# Substitutions in a minibinder against a bacterial RNase H domain protein

The target is a bacterial RNase H type-1 domain-containing protein.

Target sequence: MSAPAALHLYVDGASRGNPGEAAFGVHVTDERGRTVAELKGYLGRATNNVAEYQALVHGLRWAFEQGARRVKVFSDSELLVRQMGGAYRVKNPGLLALHREARELRGRFEHTSIAHVPRERNREADRLANLALDERAAKPE

Starting minibinder sequence: DADLRALRAGLARVERMPDDEPGSFTWKRFFREFREGLSQEMFARLARASLKVDLSTRRSAVEFARRFIRSQQ

This is the structural model for those sequences.
Amino acid sequence: MSAPAALHLYVDGASRGNPGEAAFGVHVTDERGRTVAELKGYLGRATNNVAEYQALVHGLRWAFEQGARRVKVFSDSELLVRQMGGAYRVKNPGLLALHREARELRGRFEHTSIAHVPRERNREADRLANLALDERAAKPE
Amino acid sequence: DADLRALRAGLARVERMPDDEPGSFTWKRFFREFREGLSQEMFARLARASLKVDLSTRRSAVEFARRFIRSQQ
């Protein structure tokens, strides 16, 4: 008898300017590091911190919709990790709404965690975010 | 079918829970009663439907579950 396996969500936001054209990337793996899914999307204009939170929200929403019971999130944003852990208050109204949504989504799982990782261990999420920006630039509206 | 039977079983378990103060019912408690027996596809549909609902009581959970089950028949 064993606990359900966890999904690992590597999340990253990118922006070209702060604010600037922004996107998110989420690299989803199993516990062994094998890719389960690759998520990305263009966000319009946003600050880097908003893009980081959007990556978190999109990752959690996707994982919940897949029926995941346990989720481990990895982010290279110190601010995001400390705010989600309660060490820092969220005063920015734009971040507060996203922070609230992320907390609500986390409450739907049997278990969640959010931990910091160095940028060099978050390269695939970064690649996905930048790919979304590149794809948007190739298809201007 | 098996998904509908599992959904009805989950509803029955929620209906038997003690009535709680407003704001005390959690999505974790709710989904614990519905996970067993559901296909991944049906659970995903239930999860998607729940994203628009703000659970606050056992009654609101029962109302949501009944509405969802009706939509699947």
């Amino acid at each position: 008898m064993s606990a359900p396996a966890a999904l690992h969500l590597y999340v990253d936001g990118a922006s070209r300017g702060n604010p600037g054209e922004a996107a998110f990337g989420v690299h989803v793996t199993d516990e062994r590091g094998r890719t389960v899914a690759e998520l990305k999307g263009y966000l319009g204009r946003a600050t880097n911190n908003v893009a980081e939170y959007q990556a978190l929200v999109h990752g959690l929403r996707w994982a919940f919709e897949q029926g995941a019971r346990r989720v481990k999130v990895f982010s290279d944003s110190e601010l995001l990790v400390r705010q989600m852990g309660g060490a820092y208050r969220v005063k920015n109204p734009g971040l507060l709404a996203l922070h609230r949504e992320a907390r609500e989504l986390r409450g739907r799982f049997e278990h969640t965690s959010i931990a910091h990782v160095p940028r060099e261990r978050n390269r695939e999420a970064d690649r996905l975010a930048n790919l979304a920006l590149d794809e948007r630039a190739a298809k201007p509206e | 079918d098996a998904d509908l039977r599992a959904l009805r079983a989950g509803l029955a378990r929620v209906e038997r829970m003690p009535d709680d103060e407003p704001g005390s019912f959690t999505w974790k408690r709710f989904f614990r009663e519905f996970r067993e027996g559901l296909s991944q596809e049906m659970f995903a549909r239930l999860a998607r439907a729940s994203l628009k609902v703000d659970l606050s009581t056992r009654r609101s959970a029962v109302e949501f579950a009944r509405r969802f089950i009706r939509s699947q028949q």

Every structure and binding effect described here is a computational prediction, not a measurement.

## 1. p.Ala44Arg

The substitution p.Ala44Arg, in helix 3 of the binder, is predicted to be beneficial. Alanine only grazes target Glu65, whereas arginine forms a hydrogen bond with target Gln66. The gain plausibly comes from a long, polar side chain reaching a partner that a methyl group cannot. This variant becomes the parent, meaning the best design so far, on which the next substitution is made and judged.

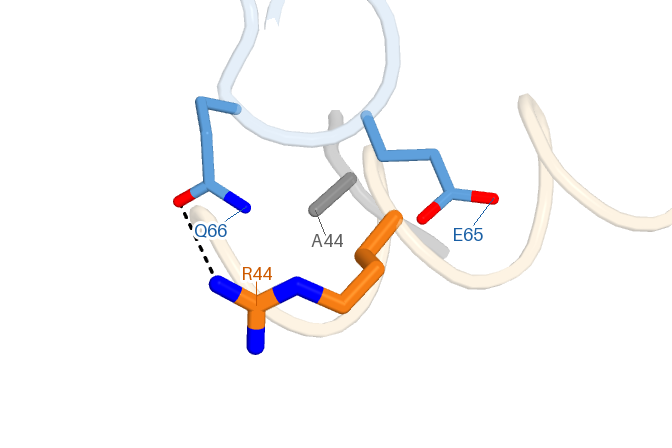
Binder p.Ala44Arg beside target Glu65 and Gln66, with the old side chain in gray, the new one in orange and target residues in blue. These views use one predicted model apiece and draw its polar contacts as dashes; the description keeps to bonds found in a majority of the models.

## 2. p.Phe31Pro

In binder helix 2, p.Phe31Pro is predicted to be deleterious. Phenylalanine rests against target Phe64, while proline makes no lasting contact. Binder Trp27 now touches that target ring, but apparently cannot compensate. Proline also lacks the backbone NH that a helix uses for hydrogen bonding, so it may disturb the fold. The parent keeps Phe31.

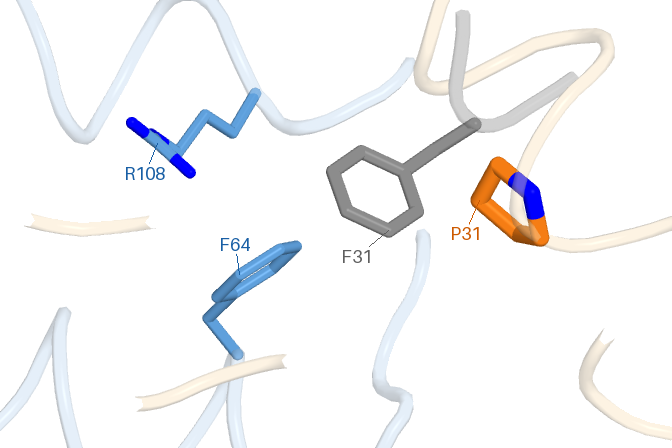
Binder p.Phe31Pro with target Phe64 and Arg108.

## 3. p.Leu51Gln

A strongly deleterious effect is predicted for p.Leu51Gln, in the loop after binder helix 3. Leucine lies against target Arg61, whose long hydrocarbon stem can partner a nonpolar side chain. Glutamine is similar in size but polar, and probably suits that surface less well. The variant cannot be placed reliably on the target, so its contacts are unknown. Leu51 stays.

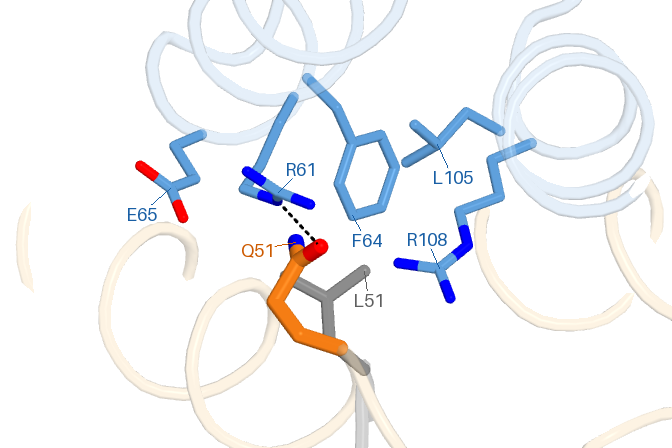
Binder p.Leu51Gln among target Arg61, Phe64, Glu65, Leu105 and Arg108.

## 4. p.Phe31Asn

Back in binder helix 2, p.Phe31Asn is predicted to be strongly deleterious. A small amide replaces the ring that meets target Phe64, and no dependable binding arrangement emerges. Asparagine is costly to bury without hydrogen-bond partners and is a poor helix former; either property could contribute. The parent is unchanged.

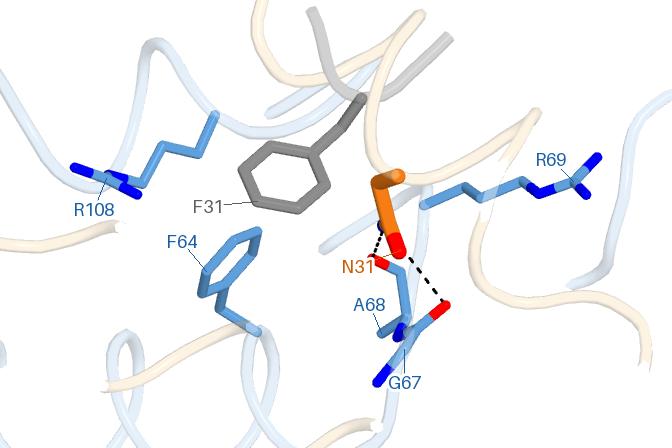
Binder p.Phe31Asn with target Phe64, Gly67, Ala68, Arg69 and Arg108.

## 5. p.Phe43His

The helix 3 substitution p.Phe43His is predicted to be strongly deleterious. Binder Phe43 covers target Gly67, where the absence of a side chain lets a ring approach the backbone closely. With histidine, the model of the complex becomes uncertain. A smaller, more polar ring seems a poor cover for this patch, and the substitution is dropped.

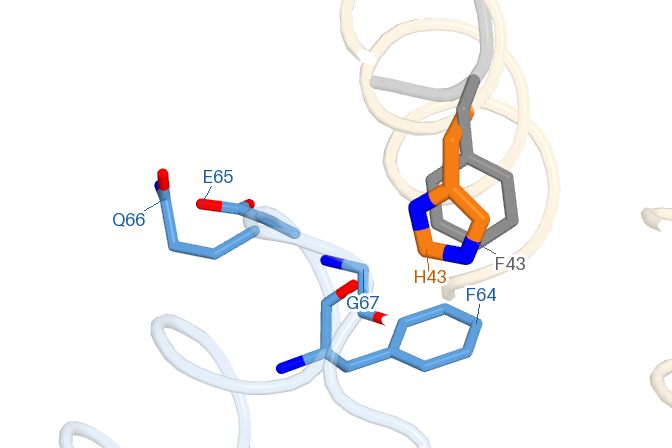
Binder p.Phe43His beside target Phe64, Glu65, Gln66 and Gly67.

## 6. p.Arg35Leu

In the loop between binder helices 2 and 3, p.Arg35Leu is predicted to be strongly deleterious. Arginine donates a hydrogen bond to the backbone of target Gly67 and lies against target Arg69, despite their shared positive charge. Leucine removes that possible repulsion along with the hydrogen-bonding group, and yields no trustworthy complex. The polar contact appears to outweigh the charge penalty, and the binder retains Arg35.

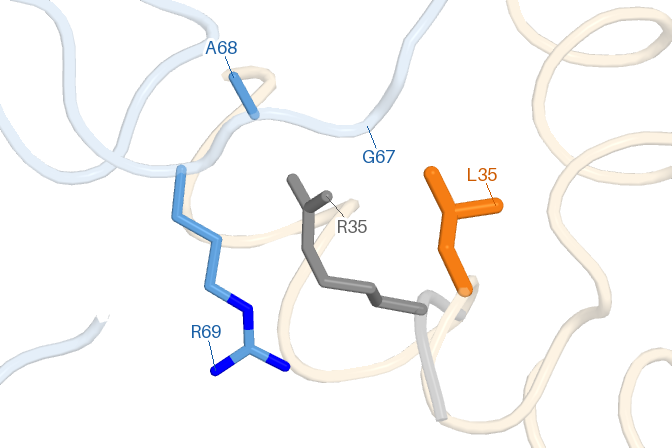
Binder p.Arg35Leu, overlaid on the parent's pose, with target Gly67, Ala68 and Arg69.

## 7. p.Arg48Phe

The prediction for p.Arg48Phe, in binder helix 3, is deleterious. Arginine lies along target Glu65 and forms a salt bridge with it, while phenylalanine scarcely reaches it. An uncharged ring offers little to a carboxylate, so the lost charge pairing is the likely cost. The parent keeps Arg48.

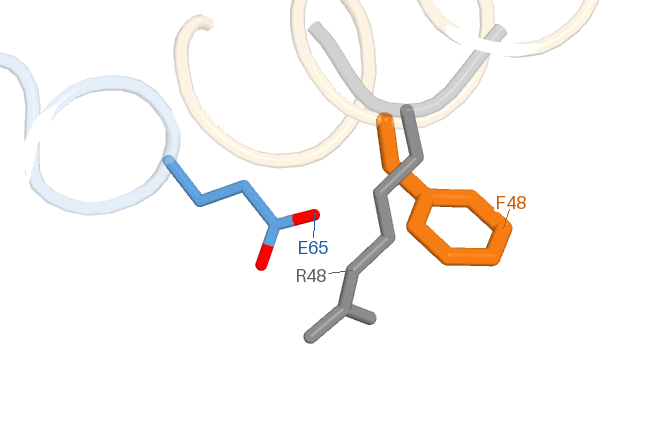
Binder p.Arg48Phe next to target Glu65.

## 8. p.Arg35Lys

The binder loop substitution p.Arg35Lys is predicted to be strongly deleterious. Whereas arginine bonds to the backbone of target Gly67 and leans on target Arg69, lysine leaves the binder without a reliable placement. Positive charge alone therefore seems insufficient. Arginine's flat guanidinium group can donate several hydrogen bonds in one plane and stack on another arginine, a geometry that lysine cannot copy. The parent stands.

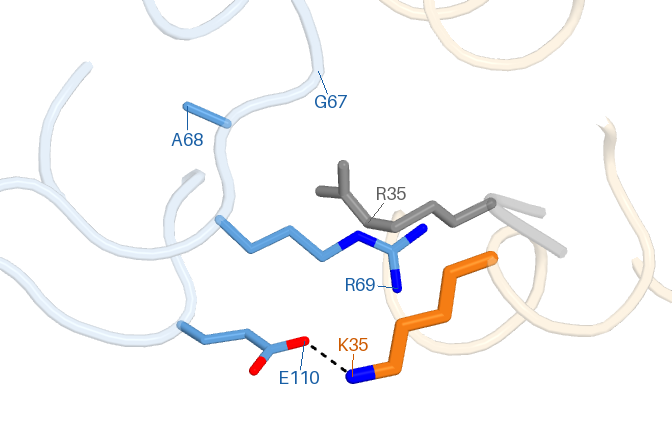
Binder p.Arg35Lys with target Gly67, Ala68, Arg69 and Glu110.

## 9. p.Phe43Trp

In binder helix 3, p.Phe43Trp is predicted to be beneficial. Tryptophan still covers target Gly67, and adds both packing against target Phe64 and a hydrogen bond to its backbone. The indole probably suits this patch because it combines a broad face with an NH donor.

Elsewhere, binder Lys28 gains contact with target Phe109, binder Ala47 meets target Glu65, and binder Arg32 forms a salt bridge with target Glu110. The new parent carries Trp43 and Arg44.

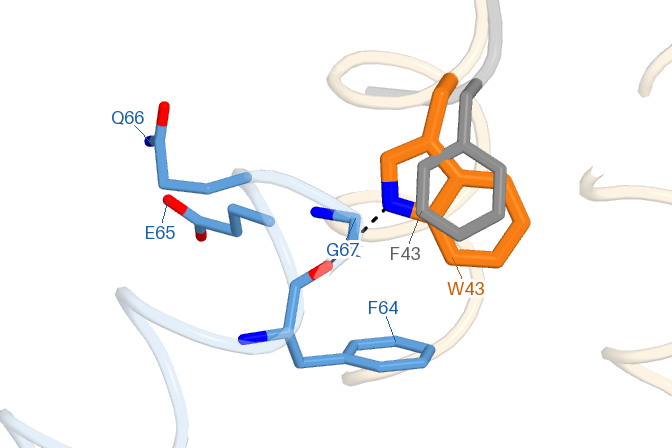
Binder p.Phe43Trp beside target Phe64, Glu65, Gln66 and Gly67.

## 10. p.Trp27Ala

A strongly beneficial effect is predicted for p.Trp27Ala, in binder helix 2. Tryptophan presses against target Arg108, while alanine only brushes target Gly107 and Arg108. These contacts do not explain the gain. Perhaps removing bulk lets the helix sit more comfortably on the target, or alanine's preference for helices steadies it. Ala27 joins Trp43 and Arg44 in the parent.

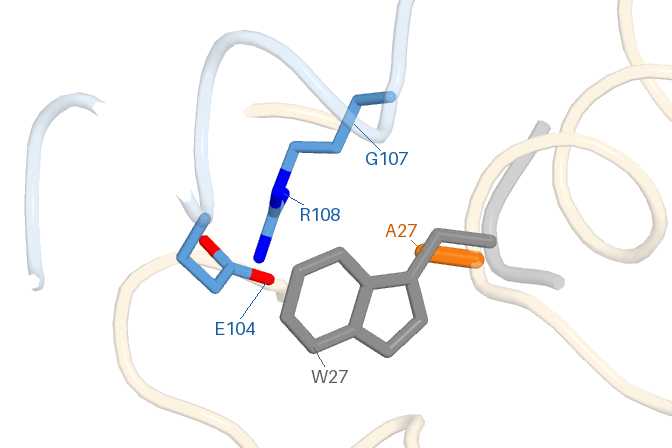
Binder p.Trp27Ala with target Glu104, Gly107 and Arg108.

## 11. p.Phe31Ala

One helical turn along the binder, p.Phe31Ala is predicted to be deleterious. In this parent, phenylalanine touches both target Phe64 and Arg108; alanine reaches only the former. Hydrogen bonds to the target backbone also disappear, from binder Lys28 to Gly107 and from binder Arg35 to Ala68 and Arg108.

New contacts from binder Arg35, Trp43 and Leu51 do not make up the difference. Taken with proline and asparagine, this suggests that the site favors a large nonpolar side chain. Phe31 is retained.

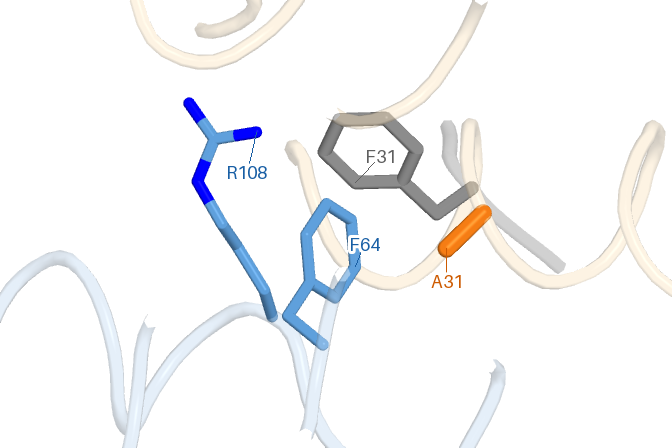
Binder p.Phe31Ala with target Phe64 and Arg108.

## 12. p.Trp43Phe

The reversion p.Trp43Phe, in binder helix 3, is predicted to be strongly deleterious. Phenylalanine maintains the packing against target Phe64 and Gly67, but its ring cannot donate a hydrogen bond to the Phe64 backbone. Binder Arg35 also loses its bonds to the backbone of target Ala68 and Arg108. Because the ring's packing partners are unchanged, the indole NH looks important, although ring size may matter too. Trp43 stays.

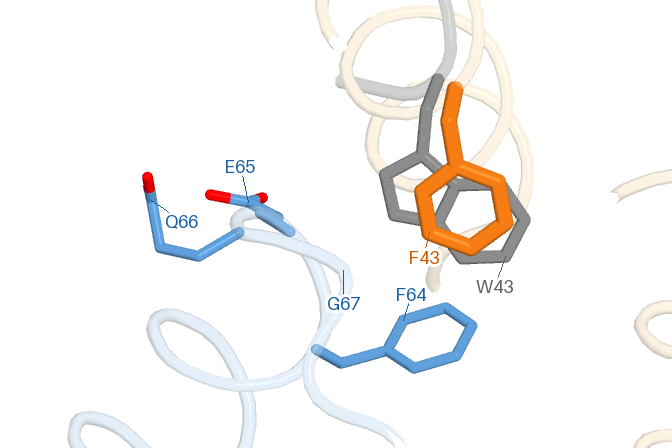
Binder p.Trp43Phe beside target Phe64, Glu65, Gln66 and Gly67.

## 13. p.Lys52Arg

For p.Lys52Arg, in the loop after binder helix 3, the predicted effect is deleterious. Lysine has only glancing contact with target Glu101 and Arg108, whereas arginine brings its positive charge close to target Arg61. Repulsion is a reasonable explanation, since this arginine, unlike binder Arg35, has no hydrogen bonds to the target to offset it. The parent keeps Lys52.

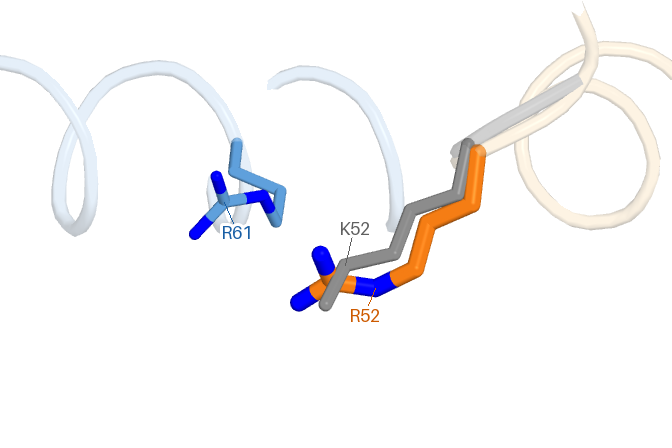
Binder p.Lys52Arg near target Arg61, with the parent overlaid on the variant's pose.

## 14. p.Lys28Tyr

The substitution p.Lys28Tyr, in binder helix 2, is predicted to be neutral. Both residues lie against target Phe109 and Glu110, and both make a main-chain hydrogen bond with the backbone of target Gly107, which may explain the tolerance. Tyrosine adds contact with target Arg108, while the salt bridge from binder Arg32 to target Glu110 is lost. These changes may cancel, and the substitution is not carried forward.

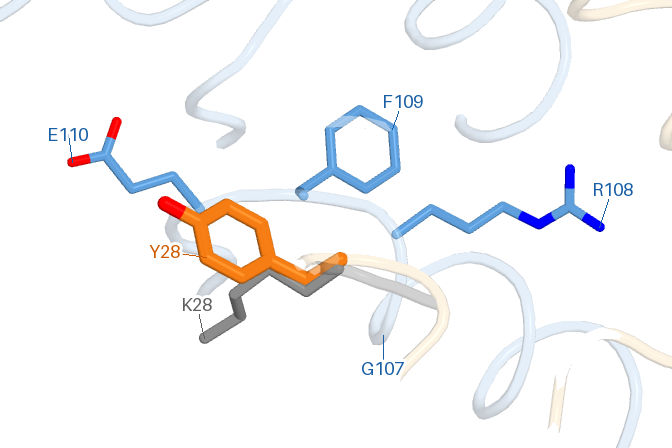
Binder p.Lys28Tyr with target Gly107, Arg108, Phe109 and Glu110.

## 15. p.Arg35His

Between binder helices 2 and 3, p.Arg35His is predicted to be deleterious. The parent's arginine bonds to the target backbone at Gly67, Ala68 and Arg108. With histidine the binder shifts: the new residue rests on target Phe109 and Glu110, and its main chain bonds to target Arg69, as does that of binder Leu38.

Binder Ala27 and Lys28 settle against target Arg108 and Gly107, respectively, but Lys28 gives up its backbone hydrogen bond and former packing. Histidine seems unable to bridge the backbone groups as arginine does. Arg35 remains in the parent.

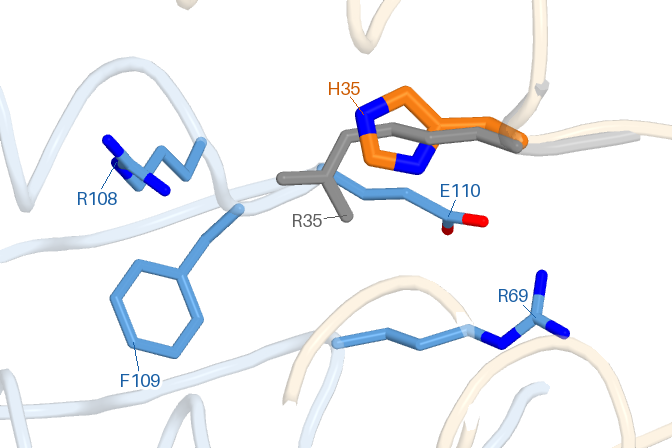
Binder p.Arg35His with target Arg69, Arg108, Phe109 and Glu110, with the parent overlaid on the variant's pose.

## 16. p.Glu36Val

A neutral effect is predicted for p.Glu36Val, in the same binder loop. Glutamate forms a salt bridge with target Arg69, while valine has no persistent contact. Binder Arg35 loses its bonds to the backbone of target Ala68 and Arg108, and binder Trp43 gains one to the backbone of target Glu65. Either the gain compensates or the lost interactions contribute little. The parent is unchanged.

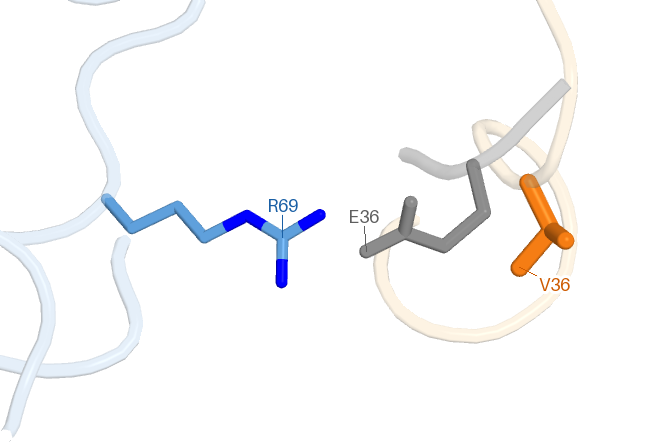
Binder p.Glu36Val near target Arg69.

## 17. p.Ser50Gln

At the end of binder helix 3, p.Ser50Gln is predicted to be strongly deleterious. Serine holds target Arg108 through both its main chain and its hydroxyl, whereas glutamine makes only a side-chain hydrogen bond. Helix 2 suffers too: binder Phe31 loses contact with target Arg108, binder Lys28 its bond with target Gly107, and binder Arg32 its salt bridge with target Glu110. The longer side chain may displace Arg108 and unsettle its neighbors. Ser50 is kept.

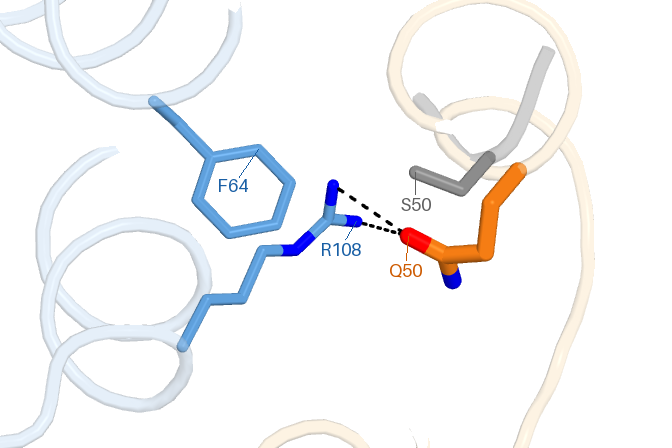
Binder p.Ser50Gln with target Phe64 and Arg108.

## 18. p.Glu36His

The binder loop substitution p.Glu36His is predicted to be neutral. The salt bridge to target Arg69 disappears, and histidine finds no stable partner on the target. Agreement with the valine trial suggests that this bridge is dispensable, as often happens when water competes for charged groups. The parent retains Glu36.

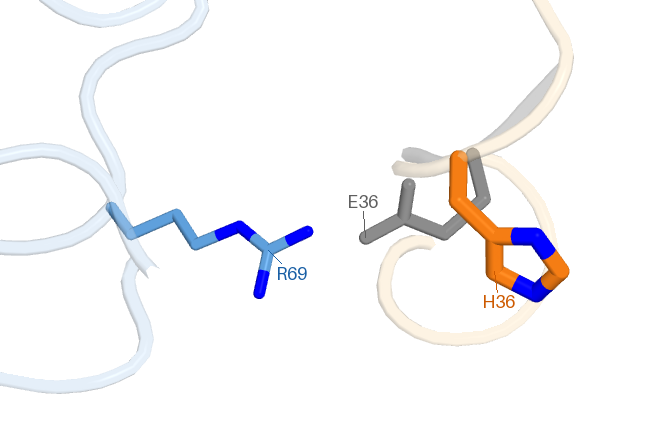
Binder p.Glu36His near target Arg69.

## 19. p.Lys52His

In the loop after binder helix 3, p.Lys52His is predicted to be neutral. Like lysine, histidine only skims target Glu101 and Arg108. The position seems to add little, although the arginine trial suggests that it can impose a cost by bringing positive charge near target Arg61. Histidine is not adopted.

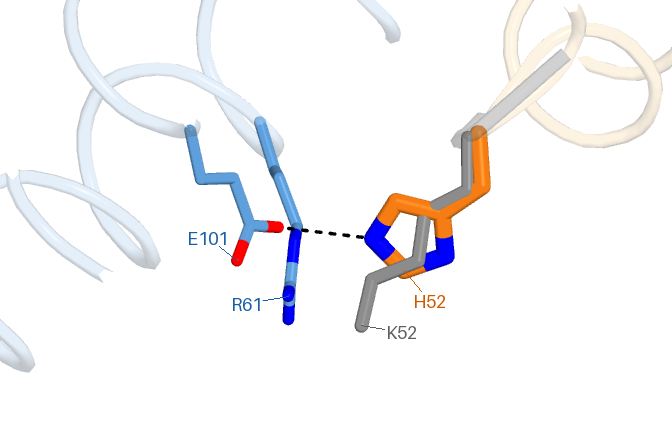
Binder p.Lys52His with target Arg61 and Glu101.

## What this target wants from a binder

The best design of the series carries p.Trp27Ala, p.Phe43Trp and p.Ala44Arg. Together they are predicted to be strongly beneficial relative to the start, and the interface is modelled with confidence.

Final sequence: DADLRALRAGLARVERMPDDEPGSFTAKRFFREFREGLSQEMWRRLARASLKVDLSTRRSAVEFARRFIRSQQ

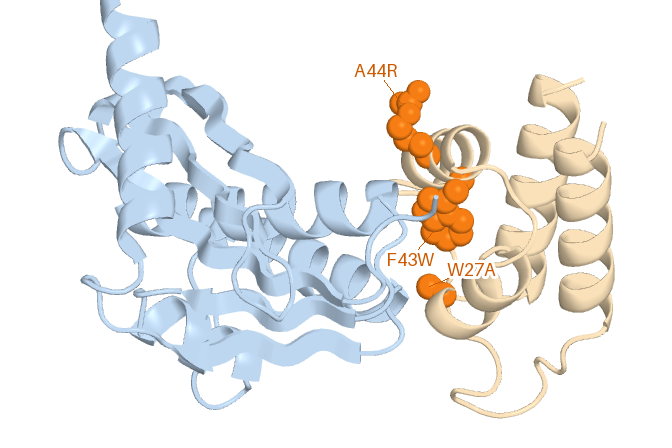
The whole final complex, with the target in pale blue, the binder in pale orange and side chains that differ from the start as orange spheres.

The predictions favor nonpolar packing around target Phe64, supplied by binder Phe31, Trp43 and Ala47, with binder Leu51 against target Arg61. Binder position 31 does best with a large hydrophobic ring, and position 43 with a ring that also donates a hydrogen bond. Alanine is favored over bulky tryptophan at position 27.

The favored polar contacts appear to depend on shape as well as charge. Binder Arg35 reaches the target backbone at Gly67, Ala68 and Arg108, the small binder Ser50 holds target Arg108, and binder Arg48 pairs with target Glu65. Arginine is also preferred to alanine at binder position 44, although its bond to target Gln66 is not among the final design's main contacts. Binder positions 28 and 36 tolerate the alternatives tried, and position 52 accepts histidine.

On the binder, the predictions argue against shrinking the rings at 31 or 43, replacing Arg35 even with lysine, removing the charge at 48, introducing glutamine at 50 or 51, and placing arginine at 52.